How do you grip a protein surface where oily and charged side chains sit side by side? That is the problem posed by carbon monoxide dehydrogenase subunit G from Chloroflexota. Our site combines a helical stretch, where leucines, a valine and a methionine lie among arginines and glutamines, with neighbouring strands and loops. A binder has to cover the nonpolar parts without cutting the polar ones off from water or a partner.

Here is the target: MKVEGTFTIKADKDRVWALLQDPDVLAVCIPGCEKLEPTGDDTFAATLNVGVAGIKGRYQGTVAVADRDPPHGYRMIVEGSGGPGFVKGEGTFSLAEKKPGVTTIHAAGDAQAGGTLARVGQRLMLQAAKLLMKQFFTRLNKEATAR

And here is our starting design, a three-helix minibinder of 75 residues: SPIKDALKKQMKALKKKIKDLAPDDKEVKELFSDREEDYKEILKLEDEGKIKDAGEVLTAKIKVLGLIVTLKANQ

A model of the two together, with the target as the first chain:
């Protein structure tokens, strides 16, 4: 399952890069994230709590960052699991300064679900993935402009 | 089908919540449309007598729909 998007952040490229390296910023940007703890060099453990209408899910996962090319881009490797199954994926972020104070980020990811989540269907999973990506960068832009 | 009826009941409850959180969102309305393709796996499992597995797939589908509603409400 592949997801891709280009997003605009109202900050200089070096500032956007610095925000993306800050686990406290990442925790704010990830929807439902309660905890993002460093577990080693370039690795993190995440706890997520998401739900509506009395339907809640608690998920745990790992994030590994690789191939850093400051301040231009990097790769992420993610794994997550919860009650209905698991997700594994990887993604890339590429930063380009459009003009002073404006950075574009091209994000591309490929993720696969296993267990019961593999049976939910690609249409629903793709919609959820696109919304999660959009939320992340919307929140990142708010962080960039509020600080 | 009892499983199909359970799905419709859960989707009705989620539709009510979305009217409160993100009314008139066209993308969400389409996601809640009754499509045969969306529950073929559930019906297949039910036909095979795997009722517990069919229920687990239903629950997972509803959780993903709930996530989508939550994300739409936060826009």
């Amino acid at each position: 399952m592949k997801v891709e998007g280009t997003f605009t952040i109202k900050a200089d490229k070096d500032r956007v890069w610095a925000l993306l390296q800050d686990p406290d910023v990442l925790a704010v940007c990830i929807p439902g994230c309660e905890k993002l703890e460093p577990t080693g060099d370039d690795t993190f453990a995440a706890t997520l709590n998401v739900g509506v209408a009395g339907i809640k899910g608690r998920y745990q996962g790992t994030v590994a960052v690789a191939d850093r090319d400051p301040p231009h881009g990097y790769r992420m490797i993610v794994e997550g699991s919860g009650g209905p199954g698991f997700v594994k994926g990887e993604g890339t972020f590429s930063l380009a300064e459009k003009k002073p104070g404006v950075t574009t980020i091209h994000a591309a990811g490929d993720a696969q679900a296993g267990g019961t989540l593999a049976r939910v269907g690609q249409r629903l999973m793709l919609q959820a993935a696109k919304l999660l990506m959009k939320q992340f960068f919307t929140r990142l832009n708010k962080e960039a402009t509020a600080r | 089908s009892p499983i199909k009826d359970a799905l419709k009941k859960q989707m009705k409850a989620l539709k009510k919540k979305i009217k409160d959180l993100a009314p008139d969102d066209k993308e969400v309305k389409e996601l809640f449309s009754d499509r045969e393709e969306d529950y073929k796996e559930i019906l297949k499992l039910e036909d095979e007598g795997k009722i517990k597995d069919a229920g687990e797939v239903l629950t997972a589908k509803i959780k993903v729909l709930g996530l989508i509603v939550t994300l739409k409400a936060n826009q």

All the structures and binding effects we will discuss are computed, and none is measured. Each variant is made from, and compared with, the best design so far, which I call the parent. Substitutions are always in the binder.

## Variant 1: Lys63Arg

We begin on binder helix 3, where Lys63 only grazes target Ile55, Lys56 and Tyr59. With Lys63Arg in place, predicted binding stays about level. The arginine brushes target Ile55, Lys56 and Gly83. Exchanging one long, positive side chain for another probably matters little where contact is so light. We keep the starting design.

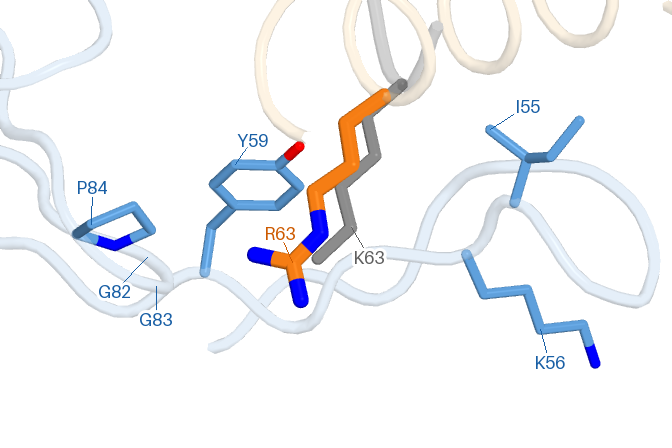
Lys63Arg near target Ile55, Lys56, Tyr59 and Gly83, with the old side chain gray, the new one orange and target residues blue. Each close-up shows one of several predicted models, with close polar atoms joined by dashes; some don't hold up in repeat predictions, and the text doesn't count them.

## Variant 2: Glu56Asn + Ile68Asn

Both positions are on helix 3. Glu56 just reaches target Thr116, while Ile68 rests against target Ala128 and Leu131. This variant's affinity is estimated to be lower than the parent's. It has no reliably modelled position on the target. A polar amide plausibly suits that nonpolar patch less well than isoleucine, but we cannot separate the two substitutions, and neither is kept.

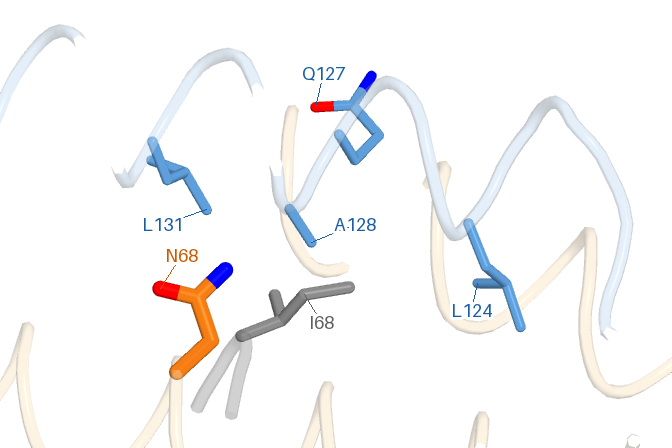
Ile68Asn laid onto the parent's pose, beside target Leu124, Gln127, Ala128 and Leu131.

## Variant 3: Lys12Glu

Now we reverse a charge on helix 1, where Lys12 has no lasting contact with the target. Lys12Glu is predicted to make the binder neither appreciably tighter nor looser. The glutamate finds no partner either, so this position seems to lie outside the interface. The parent stays.

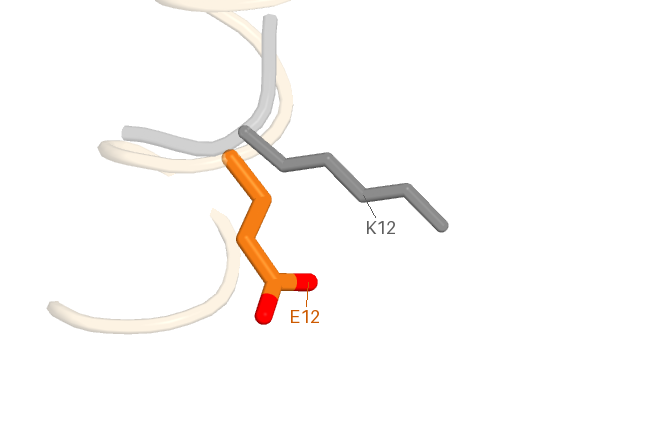
Lys12Glu, with no target residue near enough to draw.

## Variant 4: Leu31Phe + Thr70Lys

Leu31, on helix 2, leans on target Gln127. Thr70, on helix 3, hydrogen-bonds to the backbone of target Gly51. With Leu31Phe + Thr70Lys, the modelled complex seems more tightly bound.

Lys70 keeps the backbone hydrogen bond, while Phe31 makes no persistent contact. Elsewhere, binder Ile68 gains packing against target Gln127, but binder Ile62 and Leu65 lose theirs against target Ile55 and Leu124, respectively. These exchanges do not clearly explain the gain, and we cannot credit either substitution alone. Both go into the new parent.

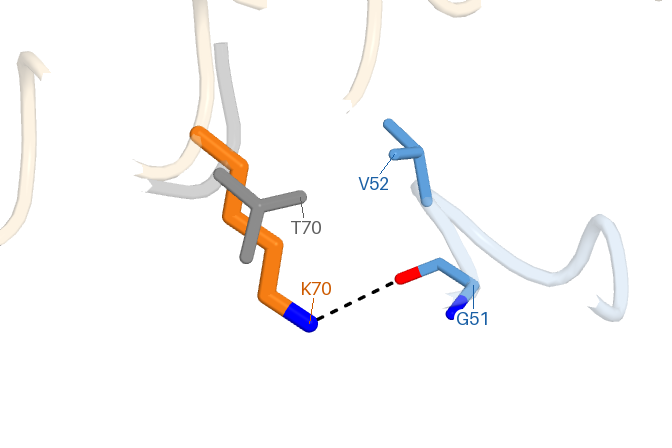
Thr70Lys beside target Gly51 and Val52.

## Variant 5: Ile68Asp

In this parent, Ile68 nestles among Leu124, Gln127, Ala128 and Leu131 on the target's helical face. Introducing Ile68Asp sharply decreases the predicted affinity, and no dependable binding pose emerges. Here the substitution stands alone, so we can assign the effect. Aspartate likely gives up the nonpolar packing and also pays to shed water from its charge. Ile68 stays.

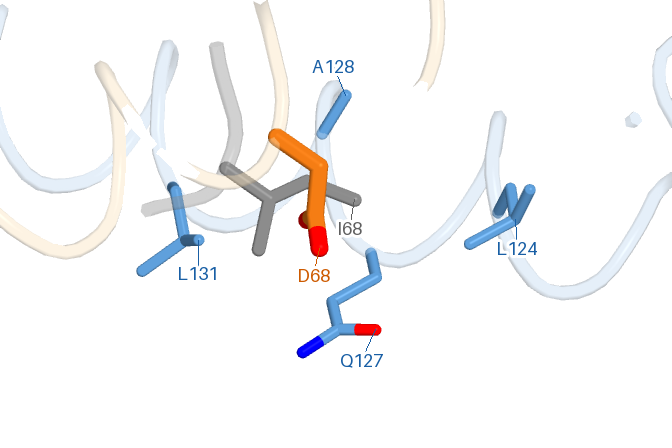
Ile68Asp laid onto the parent's pose, among target Leu124, Gln127, Ala128 and Leu131.

## Variant 6: Val64Ile + Lys70Thr

Val64, a helical turn from Ile68, sits against target Val120, Leu124 and Met125. Lys70 hydrogen-bonds to the backbone of target Gly51. With Val64Ile + Lys70Thr in place, computed binding falls.

Ile64 keeps valine's partners and adds target Leu117, while Thr70 touches Gly51 without the hydrogen bond. Binder Ile62 regains target Ile55, and binder Lys17 loses target Ala53. The missing hydrogen bond might contribute, but this pair alone cannot tell us which substitution is costly. We keep the parent.

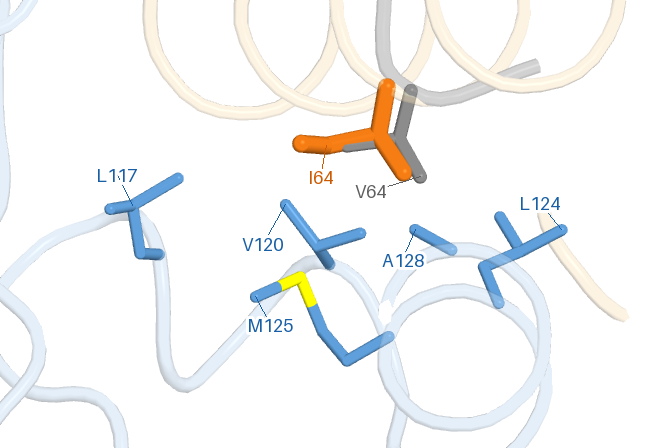
Val64Ile among target Leu117, Val120, Leu124, Met125 and Ala128.

## Variant 7: Lys61Tyr + Val64Lys

Lys61, also on helix 3, lies against target Val120, which Val64 contacts along with target Leu124 and Met125. This variant's affinity is estimated to be far lower than the parent's, and its placement on the target becomes uncertain. Putting a charge into the oily patch at position 64 is a likely cause, though the bulky tyrosine may also interfere. Both are dropped.

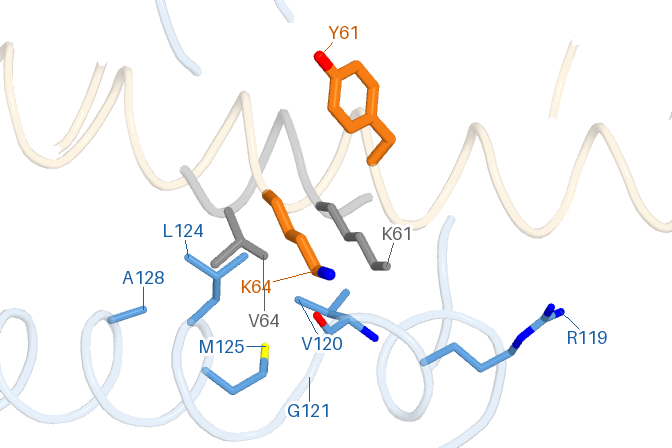
Lys61Tyr + Val64Lys laid onto the parent's pose, near target Arg119, Val120, Leu124 and Met125.

## Variant 8: Leu14Gln + Val64Trp

Leu14, on helix 1, covers Ile55 on a target strand, and Val64 faces target Val120, Leu124 and Met125. Leu14Gln + Val64Trp is expected to make a much looser binder. There is no trustworthy pose to inspect. Tryptophan may be too large for valine's space, and glutamine may be a poorer partner for Ile55. The parent is unchanged.

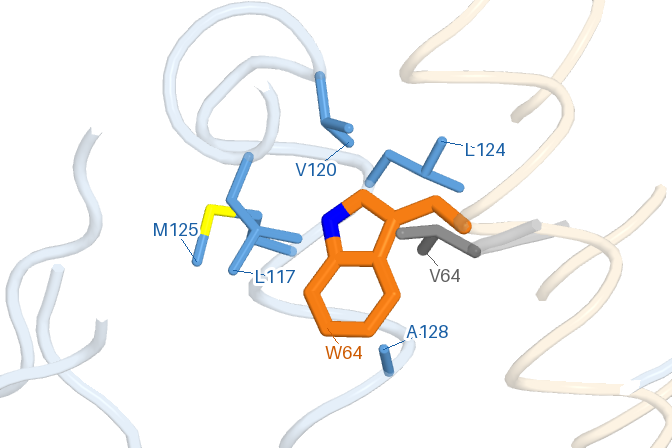
Val64Trp with target Leu117, Val120, Leu124, Met125 and Ala128.

## Variant 9: Asp34Glu + Glu37Ala

These acidic residues sit on helix 2, and neither consistently touches the target. With Asp34Glu + Glu37Ala, the predicted complex seems more tightly bound.

Neither new side chain makes a steady contact, although binder Lys70 now packs against target Val52. Glutamate and alanine generally favor helices more than the residues they replace, so helix 2 may be steadier, but the contacts offer no direct explanation. We carry both forward.

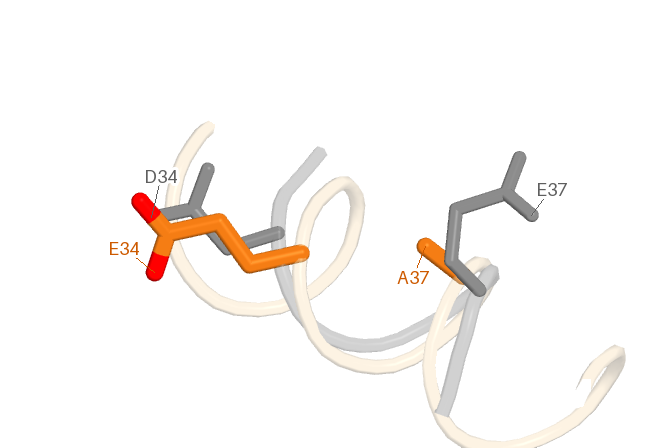
Asp34Glu + Glu37Ala, with no target residue close enough to show.

## Variant 10: Glu56His + Val64Trp

Back on helix 3, Glu56 skims target Thr116, and Val64 meets target Val120, Leu124 and Met125. Introducing Glu56His + Val64Trp greatly decreases the computed affinity.

The binder shifts, and neither new residue holds a contact. Binder Leu14 leaves target Ile55, and binder Lys70 loses its hydrogen bond to target Gly51. Tryptophan at 64 has now fared badly with different companions, which suggests crowding, although neither variant isolates it. We keep the parent.

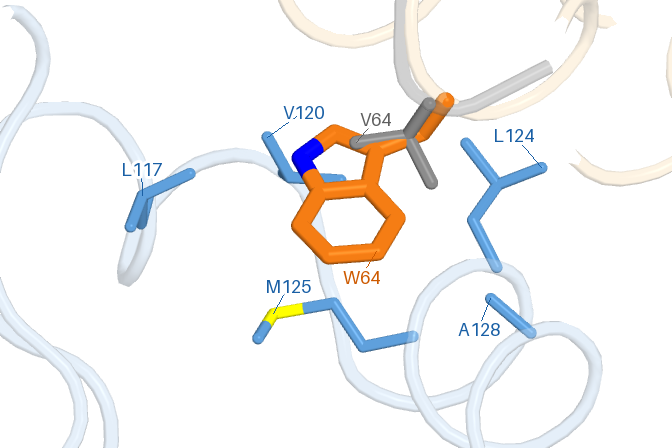
Val64Trp near target Leu117, Val120, Leu124, Met125 and Ala128.

## Variant 11: Leu21Phe + Lys72Ile

Leu21, on helix 1, lightly touches target Val52. Lys72, near the end of helix 3, lies against target Leu131. With Leu21Phe + Lys72Ile in place, predicted binding falls steeply.

Ile72 still meets Leu131, but Phe21 has no stable partner and the pose moves. Binder Phe31 and Arg35 pick up target Gln127, and binder Lys61 hydrogen-bonds to the backbone of target Val120. Meanwhile, binder Leu14 and Ile68 lose target Ile55 and Gln127, respectively, and binder Asp53 loses its salt bridge to target Arg119. Either substitution could be disturbing how the helices sit, and neither is kept.

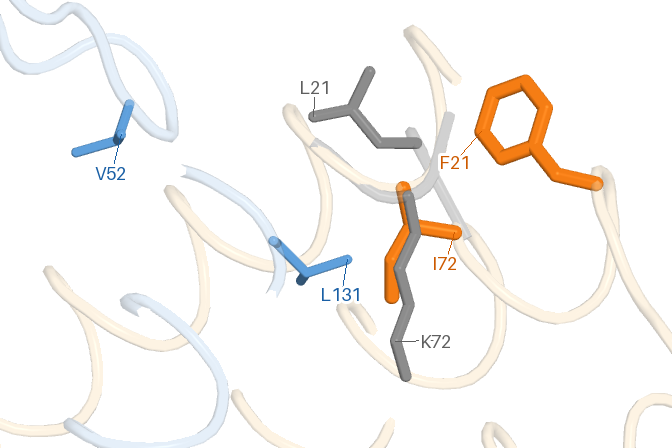
Leu21Phe + Lys72Ile with target Val52 and Leu131.

## Variant 12: Val64Ile

This time Val64, which contacts target Val120, Leu124 and Met125, changes alone. The Val64Ile variant's affinity is estimated to be higher than the parent's.

Ile64 has the same partners, and its extra carbon probably fills the space better while preserving valine's branched, nonpolar character. Binder Glu27 now packs against and hydrogen-bonds to target Gln127, and binder Phe31 reaches target Arg123. On the strand side, binder Leu14 loses target Ile55, and binder Lys70 loses its hydrogen bond to target Gly51 and its packing against target Val52.

This becomes the parent. It also casts suspicion on Lys70Thr in variant 6, though the background there differs.

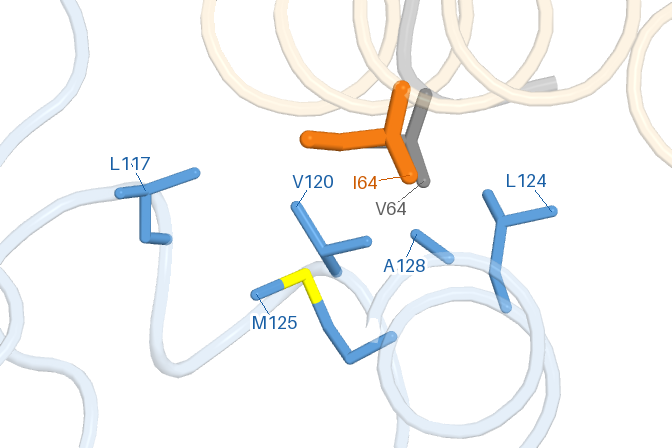
Val64Ile beside target Leu117, Val120, Leu124, Met125 and Ala128.

## Variant 13: Leu67Ile

Leu67, on helix 3, makes only glancing contact with target Val50, Val52 and Leu132. Leu67Ile is predicted to leave the binder about as tight as the parent. Ile67 grazes only Val52. The side chain keeps its size and oiliness, and contacts this faint presumably contribute little. We retain leucine.

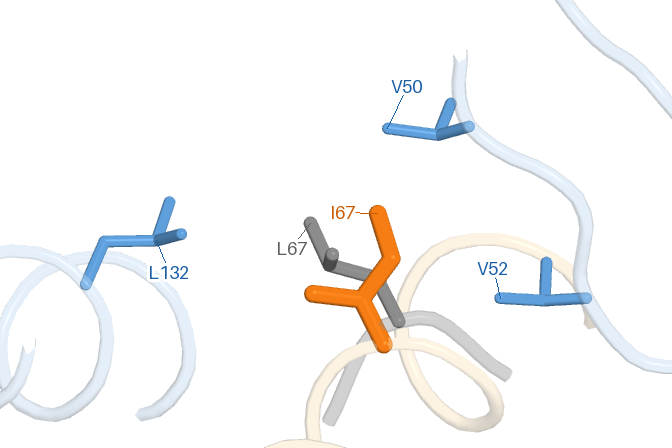
Leu67Ile near target Val50, Val52 and Leu132.

## Variant 14: Leu71Arg

A turn further along, Leu71 tucks against target Pro31, in a loop, and the helical target residues Leu131 and Leu132. With Leu71Arg, the modelled complex seems far more loosely bound. The binder can no longer be placed with confidence. Arginine's long, charged side chain is probably a poor match for this nonpolar corner, so Leu71 stays.

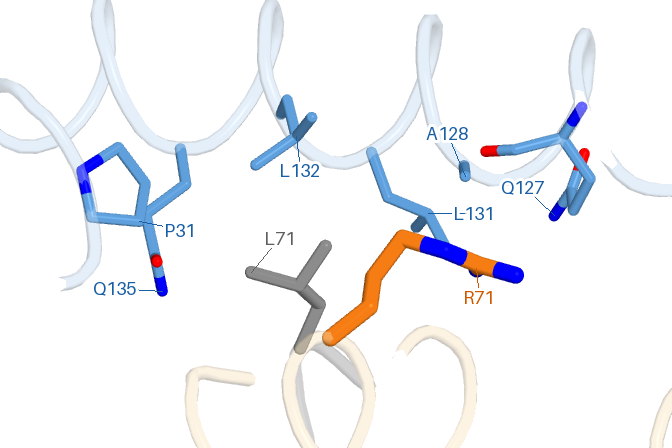
Leu71Arg laid onto the parent's pose, near target Pro31, Leu131, Leu132 and Gln135.

## Variant 15: Lys12Glu + Lys70Thr

Lys12 still has no regular target partner, and Lys70 now only brushes target Gly51. Introducing Lys12Glu + Lys70Thr decreases the predicted affinity.

Glu12 remains unengaged, while Thr70 skims target Gly51, Val52 and Ala53. Binder Leu14 recovers target Ile55, but binder Glu27 and Phe31 lose target Gln127 and Arg123, respectively. Since Lys12Glu alone is about neutral in the starting design, threonine is the likelier cause, consistent with variant 6. Yet this parent has no hydrogen bond at position 70 to lose, so lysine's apparent advantage may be indirect. Neither substitution is kept.

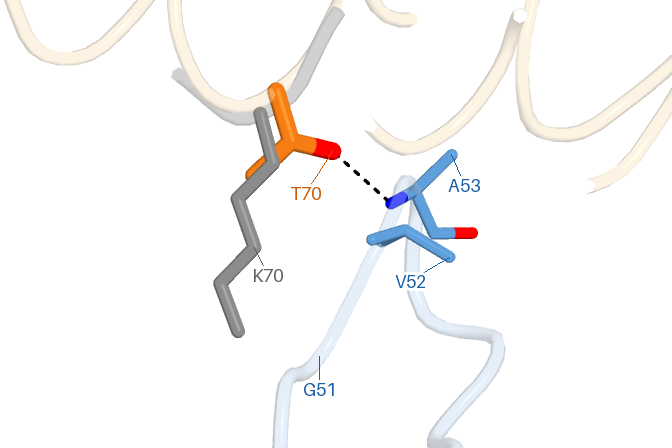
Lys70Thr beside target Gly51, Val52 and Ala53.

## Variant 16: Phe31Tyr + Ile68Met

Phe31 now lies across target Arg123, Leu124 and Gln127, and Ile68 contacts target Leu124, Gln127, Ala128 and Leu131. With Phe31Tyr + Ile68Met in place, computed binding falls sharply.

Both new residues keep those partners, and binder Leu67 and Leu71 even gain packing against target Leu132 and Gln135, respectively. The contacts therefore do not explain the loss. Methionine's flexibility or tyrosine's added hydroxyl could carry a cost, but we cannot say which. The parent stands.

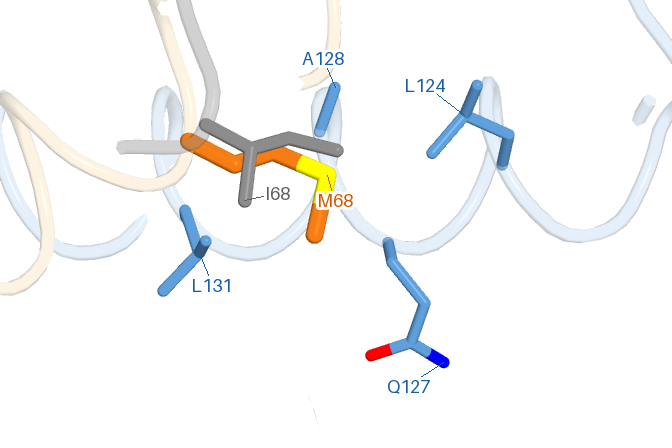
Ile68Met among target Leu124, Gln127, Ala128 and Leu131.

## What this target wants

The best design is variant 12, which carries Leu31Phe + Asp34Glu + Glu37Ala + Val64Ile + Thr70Lys. Its interface is modelled with confidence, and it is predicted to bind far better than the starting design.

Here is its sequence: SPIKDALKKQMKALKKKIKDLAPDDKEVKEFFSEREADYKEILKLEDEGKIKDAGEVLTAKIKILGLIVKLKANQ

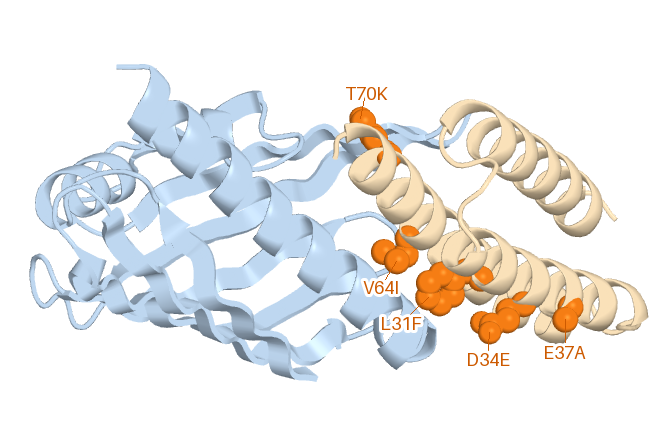
The whole final complex, with the target pale blue, the binder pale orange and the side chains that differ from the start as orange spheres.

The predictions favor a stripe of medium-sized, branched, nonpolar side chains along binder helix 3. Ile64 meets target Val120, Leu124 and Met125. Ile68 covers target Leu124, Gln127, Ala128 and Leu131, and Leu71 reaches target Pro31, Leu131 and Leu132. Binder Phe31, Lys61 and Lys72 extend that packing.

Around the stripe, the favored design gives polar groups polar partners. Binder Glu34 and Asp53 form salt bridges with target Arg123 and Arg119 in the final model, while binder Glu27 and Gln75 hydrogen-bond to target Gln127 and Lys134, respectively. Lysine appears preferable to threonine at binder position 70, whereas positions 12, 63 and 67 tolerate the single substitutions tried.

The predictions most clearly disfavor charge in the stripe, as with aspartate at 68 or arginine at 71. Paired substitutions also warn against lysine or tryptophan at 64, asparagine or methionine at 68, and Leu21Phe + Lys72Ile. Extra bulk or oiliness alone is not enough: the predictions favor a close nonpolar fit at the centre, with the charges kept at the rim.